The target was a PadR family transcriptional regulator from Streptomycetaceae.

Target sequence: MEETSAPRAQWLRGVLDMCLLALMAEAPIYGYEMAVRLGEVGLDVADGSIYPALARLRKRQLVEVERRTGGGGPARTYYRPSAAGFQMLRSWTRDWNEFATSIGSIVTRTAGKES

Starting binder sequence: GPKDLVREISFMIYGALVYLNAIDPDDPAVEEQLEEISLNLKYIARLIKKVPEADMKKVRKLAEDLIRQVEEKAAPYRERFEEAIREVREALRR

Here is the predicted structure of the unmutated complex.
């Protein structure tokens, strides 16, 4: 039985908005492609999780949208960070790095296996 | 693969529902919200045409629920979605 780890799914829900904003910052991207990109790095996203996160980011004015034809079909909505979105991403990234370092200092010490 | 296609359809359906539930007639961006729903419906119809028969049960249930909610929640904009809804219904008849 192959399934996503429950702790990872819980952790992702707490940082999903940051992850989506980071993906957009690399290049304009549409919603389903975000889910694919997260899956490629092992971050399994529950069905329907991405669009509520995009709605939160849009309501906070952290993203901008544009419509582009992305492969010969009807136009899709692409997302990119707004100016405030780039500022928020920098702040979130800094806070996350500090948080992850703090957690790592605890779990690495208790793991004791660094050979 | 077929599982990736059903996953994409599910994703697009939930996305359309998010925009549908966010419609605000007084929002200056209401036309963009309506366009998102229409774009999603048309893409969903296109993807459904590629779904193998074995996977159609889940897809049909999700798509029919989406159509019902669009017709109920976006009634003032009915004409905007008639063509897109027709495309989805036609794709489901395969």
């Amino acid at each position: 039985m192959e399934e996503t780890s429950a702790p990872r799914a819980q952790w992702l829900r707490g940082v999903l908005d940051m992850c989506l904003l980071a993906l957009m910052a690399e290049a304009p991207i549409y919603g389903y492609e975000m889910a694919v990109r997260l899956g490629e790095v092992g971050l399994d996203v529950a069905d329907g999780s991405i669009y509520p996160a995009l709605a939160r980011l849009r309501k906070r004015q952290l993203v901008e949208v544009e419509r582009r034809t992305g492969g010969g079909g009807p136009a899709r909505t692409y997302y990119r960070p707004s100016a405030a979105g780039f500022q928020m991403l920098r702040s979130w990234t800094r806070d996350w790095n500090e948080f992850a370092t703090s957690i790592g200092s605890i779990v690495t010490r208790t793991a004791g296996k660094e050979s | 693969g077929p599982k990736d296609l059903v996953r994409e359809i599910s994703f697009m359906i939930y996305g359309a529902l998010v925009y549908l539930n966010a419609i605000d007639p007084d929002d200056p961006a209401v036309e963009e919200q309506l366009e998102e729903i229409s774009l999603n419906l048309k893409y969903i119809a296109r993807l459904i045409k590629k779904v193998p028969e074995a996977d159609m049960k889940k897809v049909r249930k999700l798509a029919e629920d989406l159509i019902r909610q669009v017709e109920e929640k976006a009634a003032p904009y009915r004409e905007r979605f008639e063509e897109a809804i027709r495309e989805v219904r036609e794709a489901l008849r395969r």

All structures and binding outcomes described here were predicted by computation, and none was measured.

The first variant changed the binder from E to D at position 8 and from G to A at position 15, both in helix 1. The starting design had no reliable placement on the target, so neither original residue had assignable contacts. The variant ranked lower. Its placement was also uncertain, leaving no structural explanation.

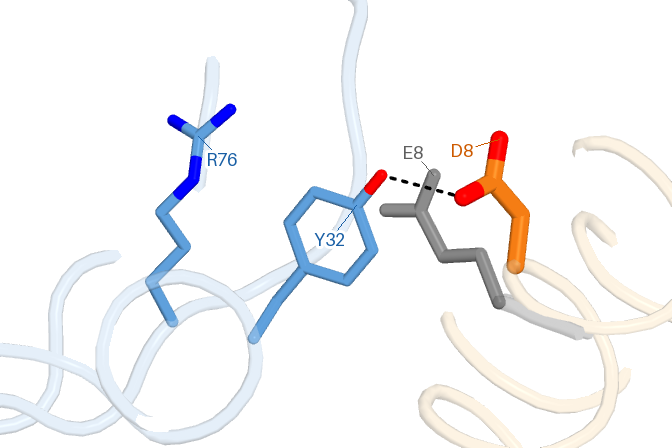
E to D at binder position 8 near target Y32 and R76, with the old side chain in gray, the new one in orange and target residues in blue. Dashes in these pictures mark polar contacts in a single prediction; a bond that most other predictions lack is treated as absent in the text.

V to I at position 18, in helix 1, was next combined with K to M at position 42, in helix 2, again at sites without defined partners. The pair was computed to be unfavorable. No dependable binding mode emerged, and the effects of the larger branched side chain and the lost charge could not be separated.

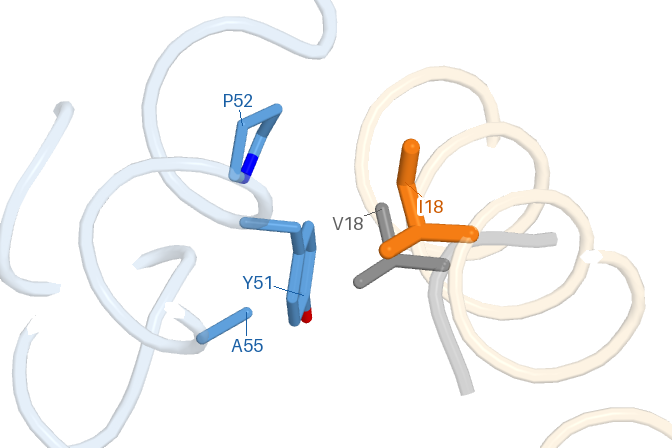
V to I at binder position 18, with target Y51, P52 and A55.

A single mutation, G to Y at position 15, put an aromatic ring where there had been no side chain and no known contact. It ranked below the starting design. The complex remained unresolved, although the result suggested that bulk was unwelcome here.

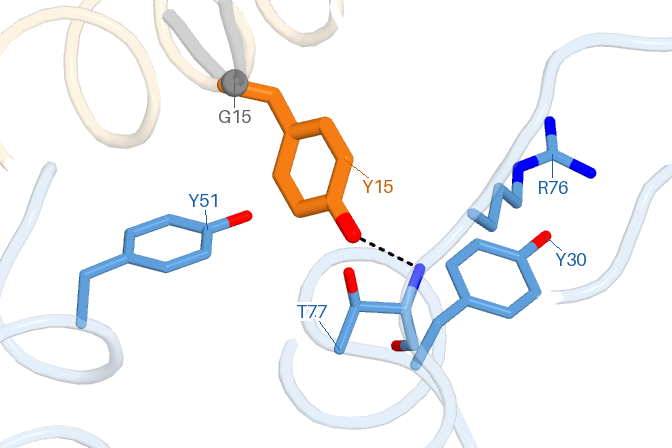
G to Y at binder position 15 near target Y30, Y51, R76 and T77, with the old binder superposed on the new pose.

Another variant joined R to M at position 7 with G to L at position 15, two helix 1 sites whose partners were undefined. It was expected to reduce affinity. The added hydrophobic surface did not settle the binder on the target, and there were no trustworthy contacts to interpret.

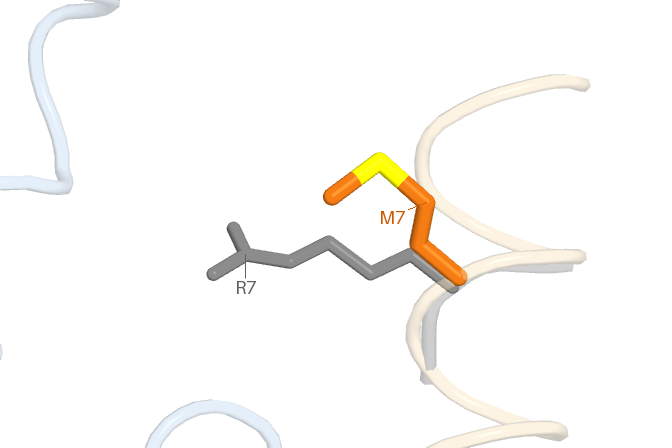
R to M at binder position 7, with the old binder superposed on the new pose and no target residue near enough to show.

G to L at position 15 was then paired with Y to R at position 19, one helical turn along and likewise without assigned contacts. This combination ranked lower and gave no clear binding mode to explain why. The starting sequence remained the working design.

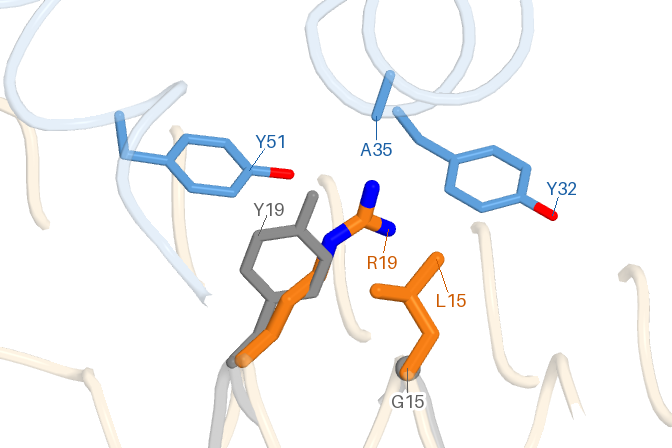
Y to R at binder position 19 and G to L at position 15 near target Y32, A35 and Y51, with the old binder superposed on the new pose.

V to A at position 18 shortened a helix 1 side chain that had no established partner. The mutation was computed to be favorable and was carried into the working design. The binder now adopted a credible pose, with its A18 resting against target Y51. A methyl group probably let the helix approach this ring more closely than a branched side chain could, consistent with the earlier isoleucine variant.

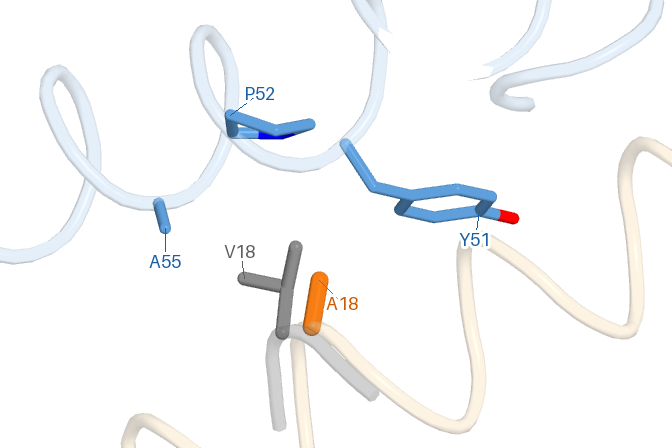
V to A at binder position 18, with target Y51, P52 and A55.

On this background, R to E at position 7 was made together with E to Q at position 8. Both original residues lay against target Y32, while binder R7 formed a salt bridge with target D47 and binder E8 one with target R76. The variant ranked far lower, and its pose became uncertain. Placing an acid beside D47 plausibly turned attraction into repulsion, though neutralizing position 8 may also have contributed.

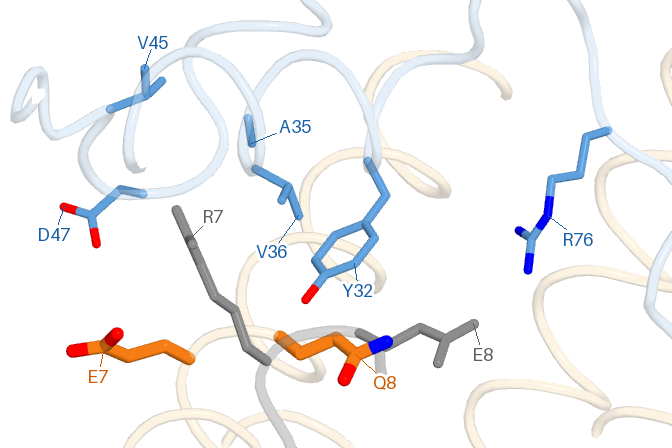
R to E at binder position 7 and E to Q at position 8, with target residues including Y32, D47 and R76.

E to K at position 36 reversed the charge of a helix 2 residue that lay along target R67, formed a salt bridge with it and hydrogen bonded to target T77. A large reduction in affinity was expected, and the binder could no longer be placed reliably. The likely cause was repulsion between the new lysine and R67.

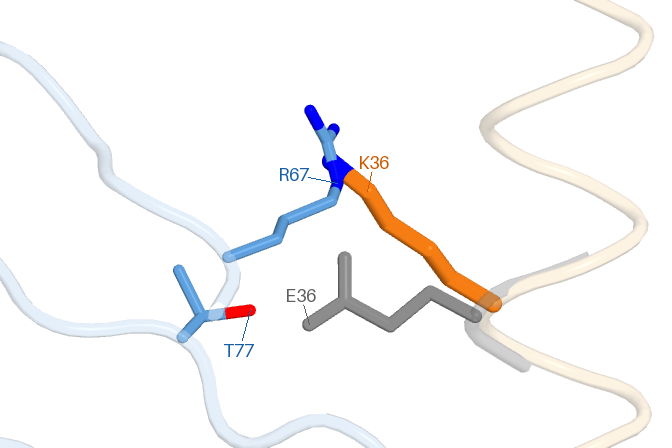
E to K at binder position 36 near target R67 and T77, with the variant superposed on the earlier pose.

S to F at position 10 was combined with Y to P at position 14. In helix 1, S10 had only grazed target D47, whereas Y14 had packed against target D47 and G48. The combination was computed to be strongly unfavorable, with no defined pose. Proline removed the aromatic ring and, lacking a backbone amide hydrogen, may have distorted the helix, but crowding by the phenylalanine could not be excluded.

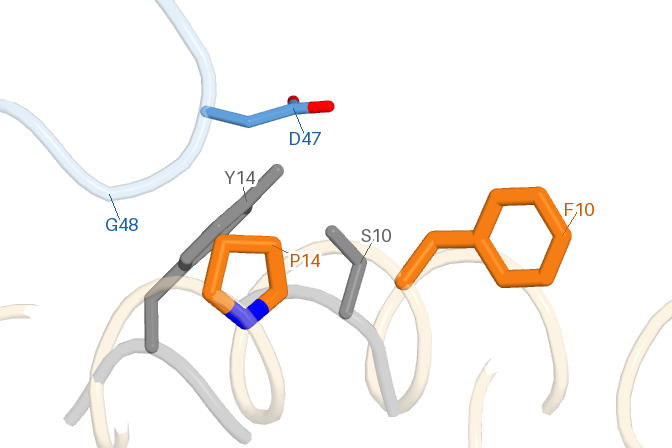
Y to P at binder position 14 and S to F at position 10, with target D47 and G48.

The next variant carried E to K at position 8 and N to I at position 40. Binder E8 had contacted target Y32 and paired with R76, while N40, in helix 2, had brushed the target loop at P74 and A75. It ranked far below the working design and lost its clear placement. A lysine facing R76 was probably repulsive, although the isoleucine may have shared responsibility.

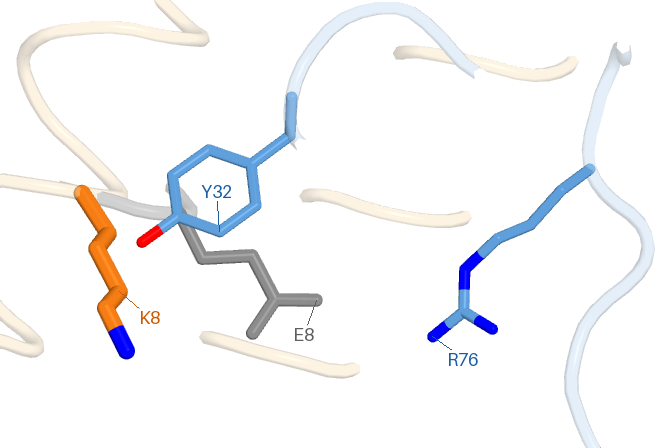
E to K at binder position 8, with target Y32 and R76.

F to K at position 11 replaced a helix 1 ring nestled among target G31, Y32, A35, D47 and I50. This mutation was expected to reduce affinity sharply. No convincing complex remained, presumably because a flexible, charged side chain could not fill this largely nonpolar site, even with D47 nearby.

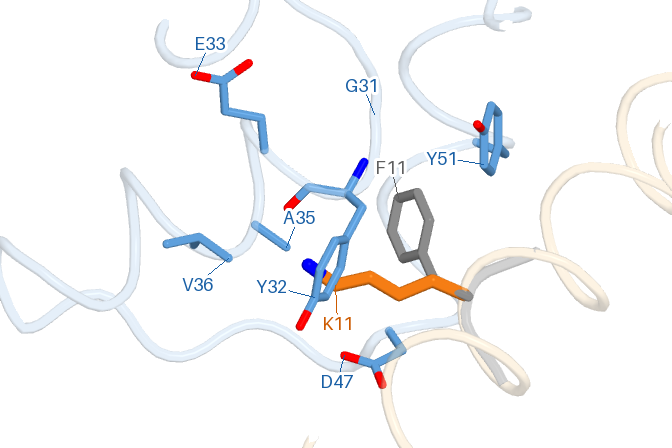
F to K at binder position 11 near target G31, Y32, A35 and D47, with the variant superposed on the earlier pose.

R to L at position 7 was tested with E to D at position 32. Binder R7 had engaged target Y32 and D47, whereas binder E32, in helix 2, had no persistent partner. The pair was computed to be unfavorable, and the binding mode became indeterminate. Leucine could not preserve the salt bridge to D47, a plausible cause, although its effect was not isolated.

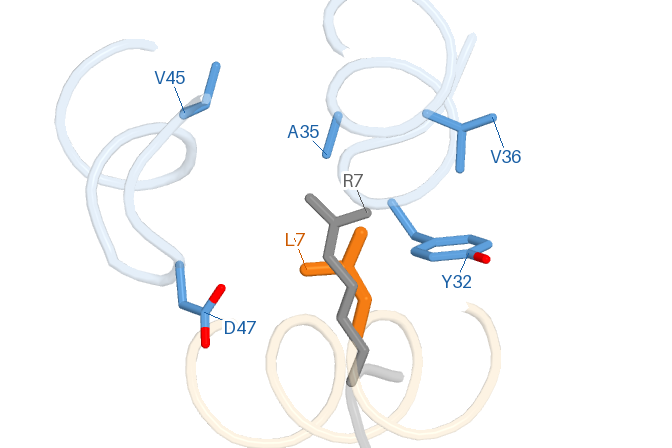
R to L at binder position 7, with target residues including Y32, A35 and D47.

Y to E at position 19 was introduced alongside L to I at position 39. The tyrosine had made only glancing contact with target T77, and the leucine, in helix 2, had no consistent contact. The variant ranked higher and became the working design. Binder E19 formed salt bridges with target R58 and R67 and a hydrogen bond to T77, while binder I39 lightly touched target G73. New packing also appeared between binder Y14, N40 and Y43 and target Y51, A75 and G73, respectively. A carboxylate seemed well matched to this basic patch, though this variant alone could not divide the credit between the mutations.

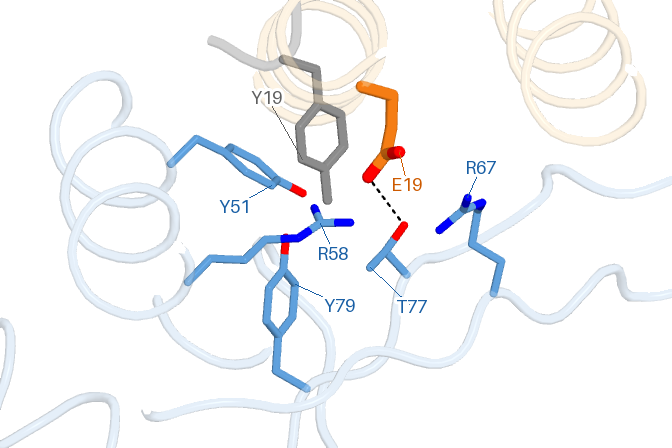
Y to E at binder position 19, with target residues including R58, R67 and T77.

G to Y at position 15 was revisited together with A to E at position 22, also in helix 1. The glycine had just reached target Y51, and the alanine had no stable contact. The changes were expected to reduce affinity. Binder Y15 nevertheless packed against target Y51, A75, R76 and T77, with hydrogen bonding to T77 that included its backbone, and binder E22 formed salt bridges with target R58 and R67. Elsewhere, binder Y43 lost its packing against target G73, and binder R46 its hydrogen bond to the backbone of target G72. The large ring may have shifted helix 2 relative to this loop, at a cost that outweighed the local gains.

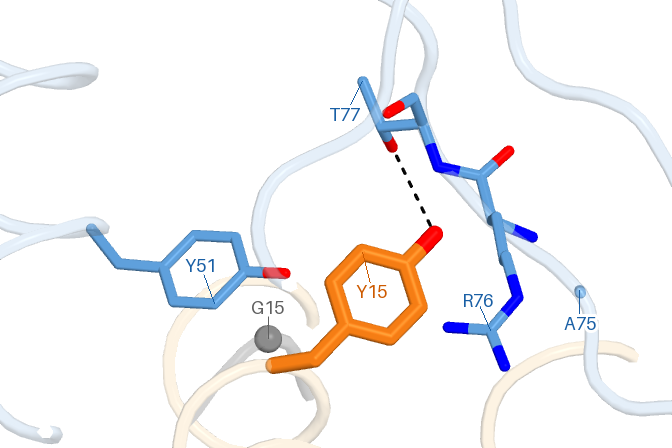
G to Y at binder position 15, with target Y51, A75, R76 and T77.

F to K at position 11 was repeated in the updated working design, where the ring still sat among target G31, Y32, A35, D47 and I50. Once more the variant ranked far lower and lacked a reliable pose. The salt bridges gained at position 19 apparently could not compensate for the loss of this hydrophobic anchor.

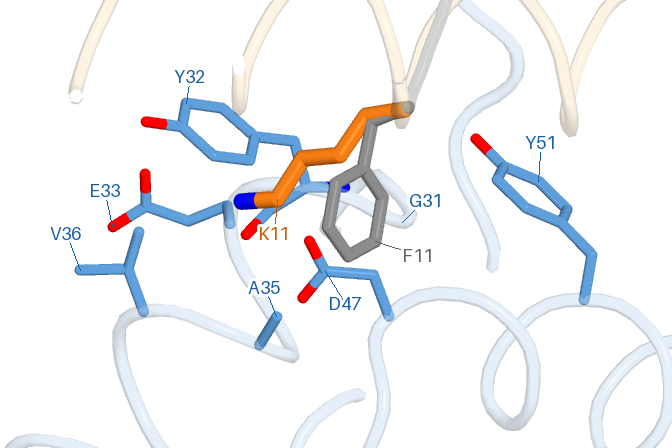
F to K at binder position 11, with the variant overlaid on the earlier pose beside target G31, Y32, A35 and D47.

E to V at position 36 was paired with D to L at position 55. Binder E36 had packed against target R67 and A75 and formed a salt bridge with R67, while D55, in helix 3, had no lasting contact. The pair was computed to be strongly favorable, and both mutations entered the working design. The valine kept the packing against R67 and A75, whereas L55 still had no regular partner. Binder E32 now formed a salt bridge with R67, and binder E19 and R7 gained packing against target R67 and D47, respectively. The hydrogen bond from binder R46 to target G72 was lost, as was a salt bridge between binder K58 and target D47.

An acid at position 36 was therefore dispensable in this background, suggesting that the earlier lysine had suffered mainly from its positive charge. Valine may have offered a compact nonpolar surface while nearby glutamates satisfied R67, although an indirect contribution from L55 remained possible.

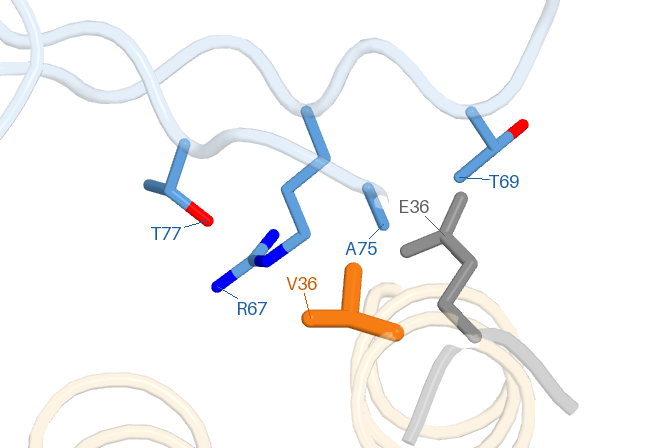
E to V at binder position 36, with target R67, T69, A75 and T77.

R to M at position 7 and E to Q at position 19 neutralized two charges together. Binder R7 had packed against target Y32 and D47 and formed a salt bridge with the latter. Binder E19 had packed and paired with target R67 and hydrogen bonded to T77. Affinity was expected to be greatly reduced. The methionine lay against target Y32 and A35, the glutamine only skimmed target A75 and T77, and both salt bridges were gone. Binder S10 and K58 gained polar contacts with D47, but binder F11 lost its packing against target G31, as did binder E35 and I39 against target T69. The missing charge pairs had probably helped to seat both helices, though their separate contributions were unresolved.

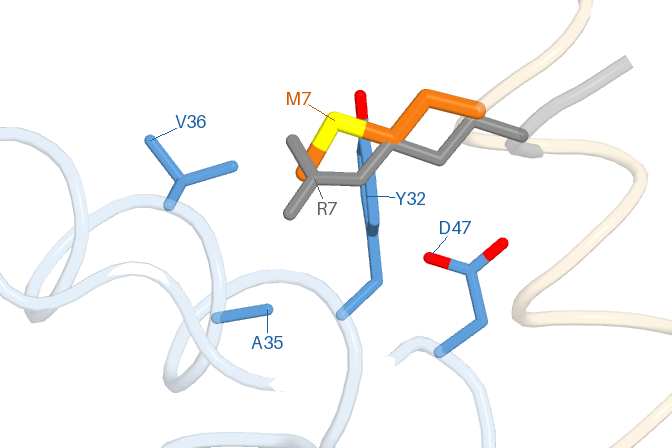
R to M at binder position 7, with target Y32, A35, V36 and D47.

E to Y at position 19 restored the starting residue in place of the glutamate that engaged target R67 and T77. The reversion ranked far lower. Tyrosine kept the packing against R67 and the hydrogen bond to T77, but could not form the salt bridge. Binder S10 and R46 gained hydrogen bonds to target D47 and the G72 backbone, respectively, while packing was lost between binder R7 and D47 and between binder E35 and I39 and target T69. This isolated mutation pointed to negative charge as the valuable property at position 19, in keeping with the glutamine and arginine variants.

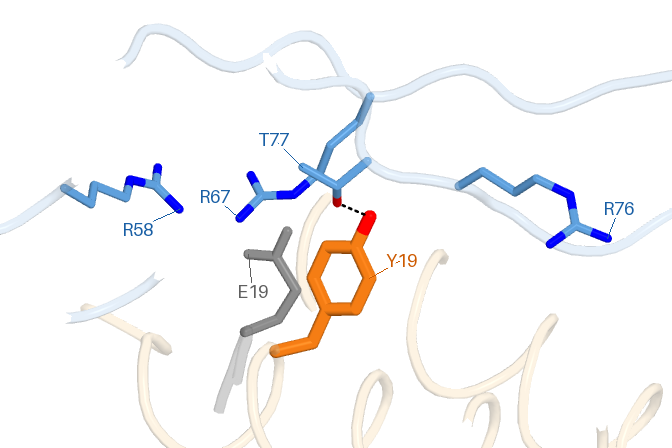
E to Y at binder position 19, with target R58, R67, R76 and T77.

The best design overall thus carried V to A at position 18, Y to E at position 19, E to V at position 36, L to I at position 39 and D to L at position 55. It ranked far higher than the starting design, and its interface was predicted with confidence.

Final binder sequence: GPKDLVREISFMIYGALAELNAIDPDDPAVEEQLEVISINLKYIARLIKKVPEALMKKVRKLAEDLIRQVEEKAAPYRERFEEAIREVREALRR

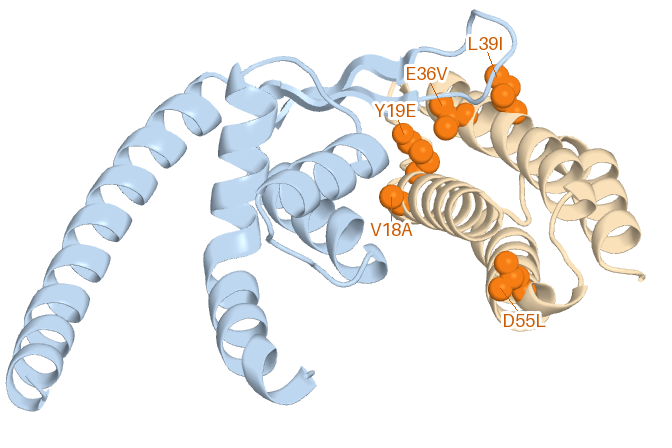
The whole final complex, with the target in pale blue, the binder in pale orange and side chains that differ from the start as orange spheres.

Taken together, the predictions favored a binder whose first helix placed an aromatic F11 in the site around target Y32, A35 and I50, a basic R7 beside target D47 and an acidic E19 against target R67 and T77. Around target Y51, they favored the binder's Y14 ring together with small residues, glycine at position 15 and alanine at position 18. On helix 2, the preferred design met target R67 with an acidic E32 and a compact, nonpolar V36. Binder E35, I39, N40 and Y43, with M12 from helix 1, covered the target loop from T69 to A75, where N40 hydrogen bonded to the A75 backbone.

The predictions argued against lysine at binder position 11 or 36, bulk at position 15 and loss of the negative charge at position 19. They also disfavored replacing R7 or E8, enlarging position 18 and placing proline at position 14, although these cautions rested only on paired mutations.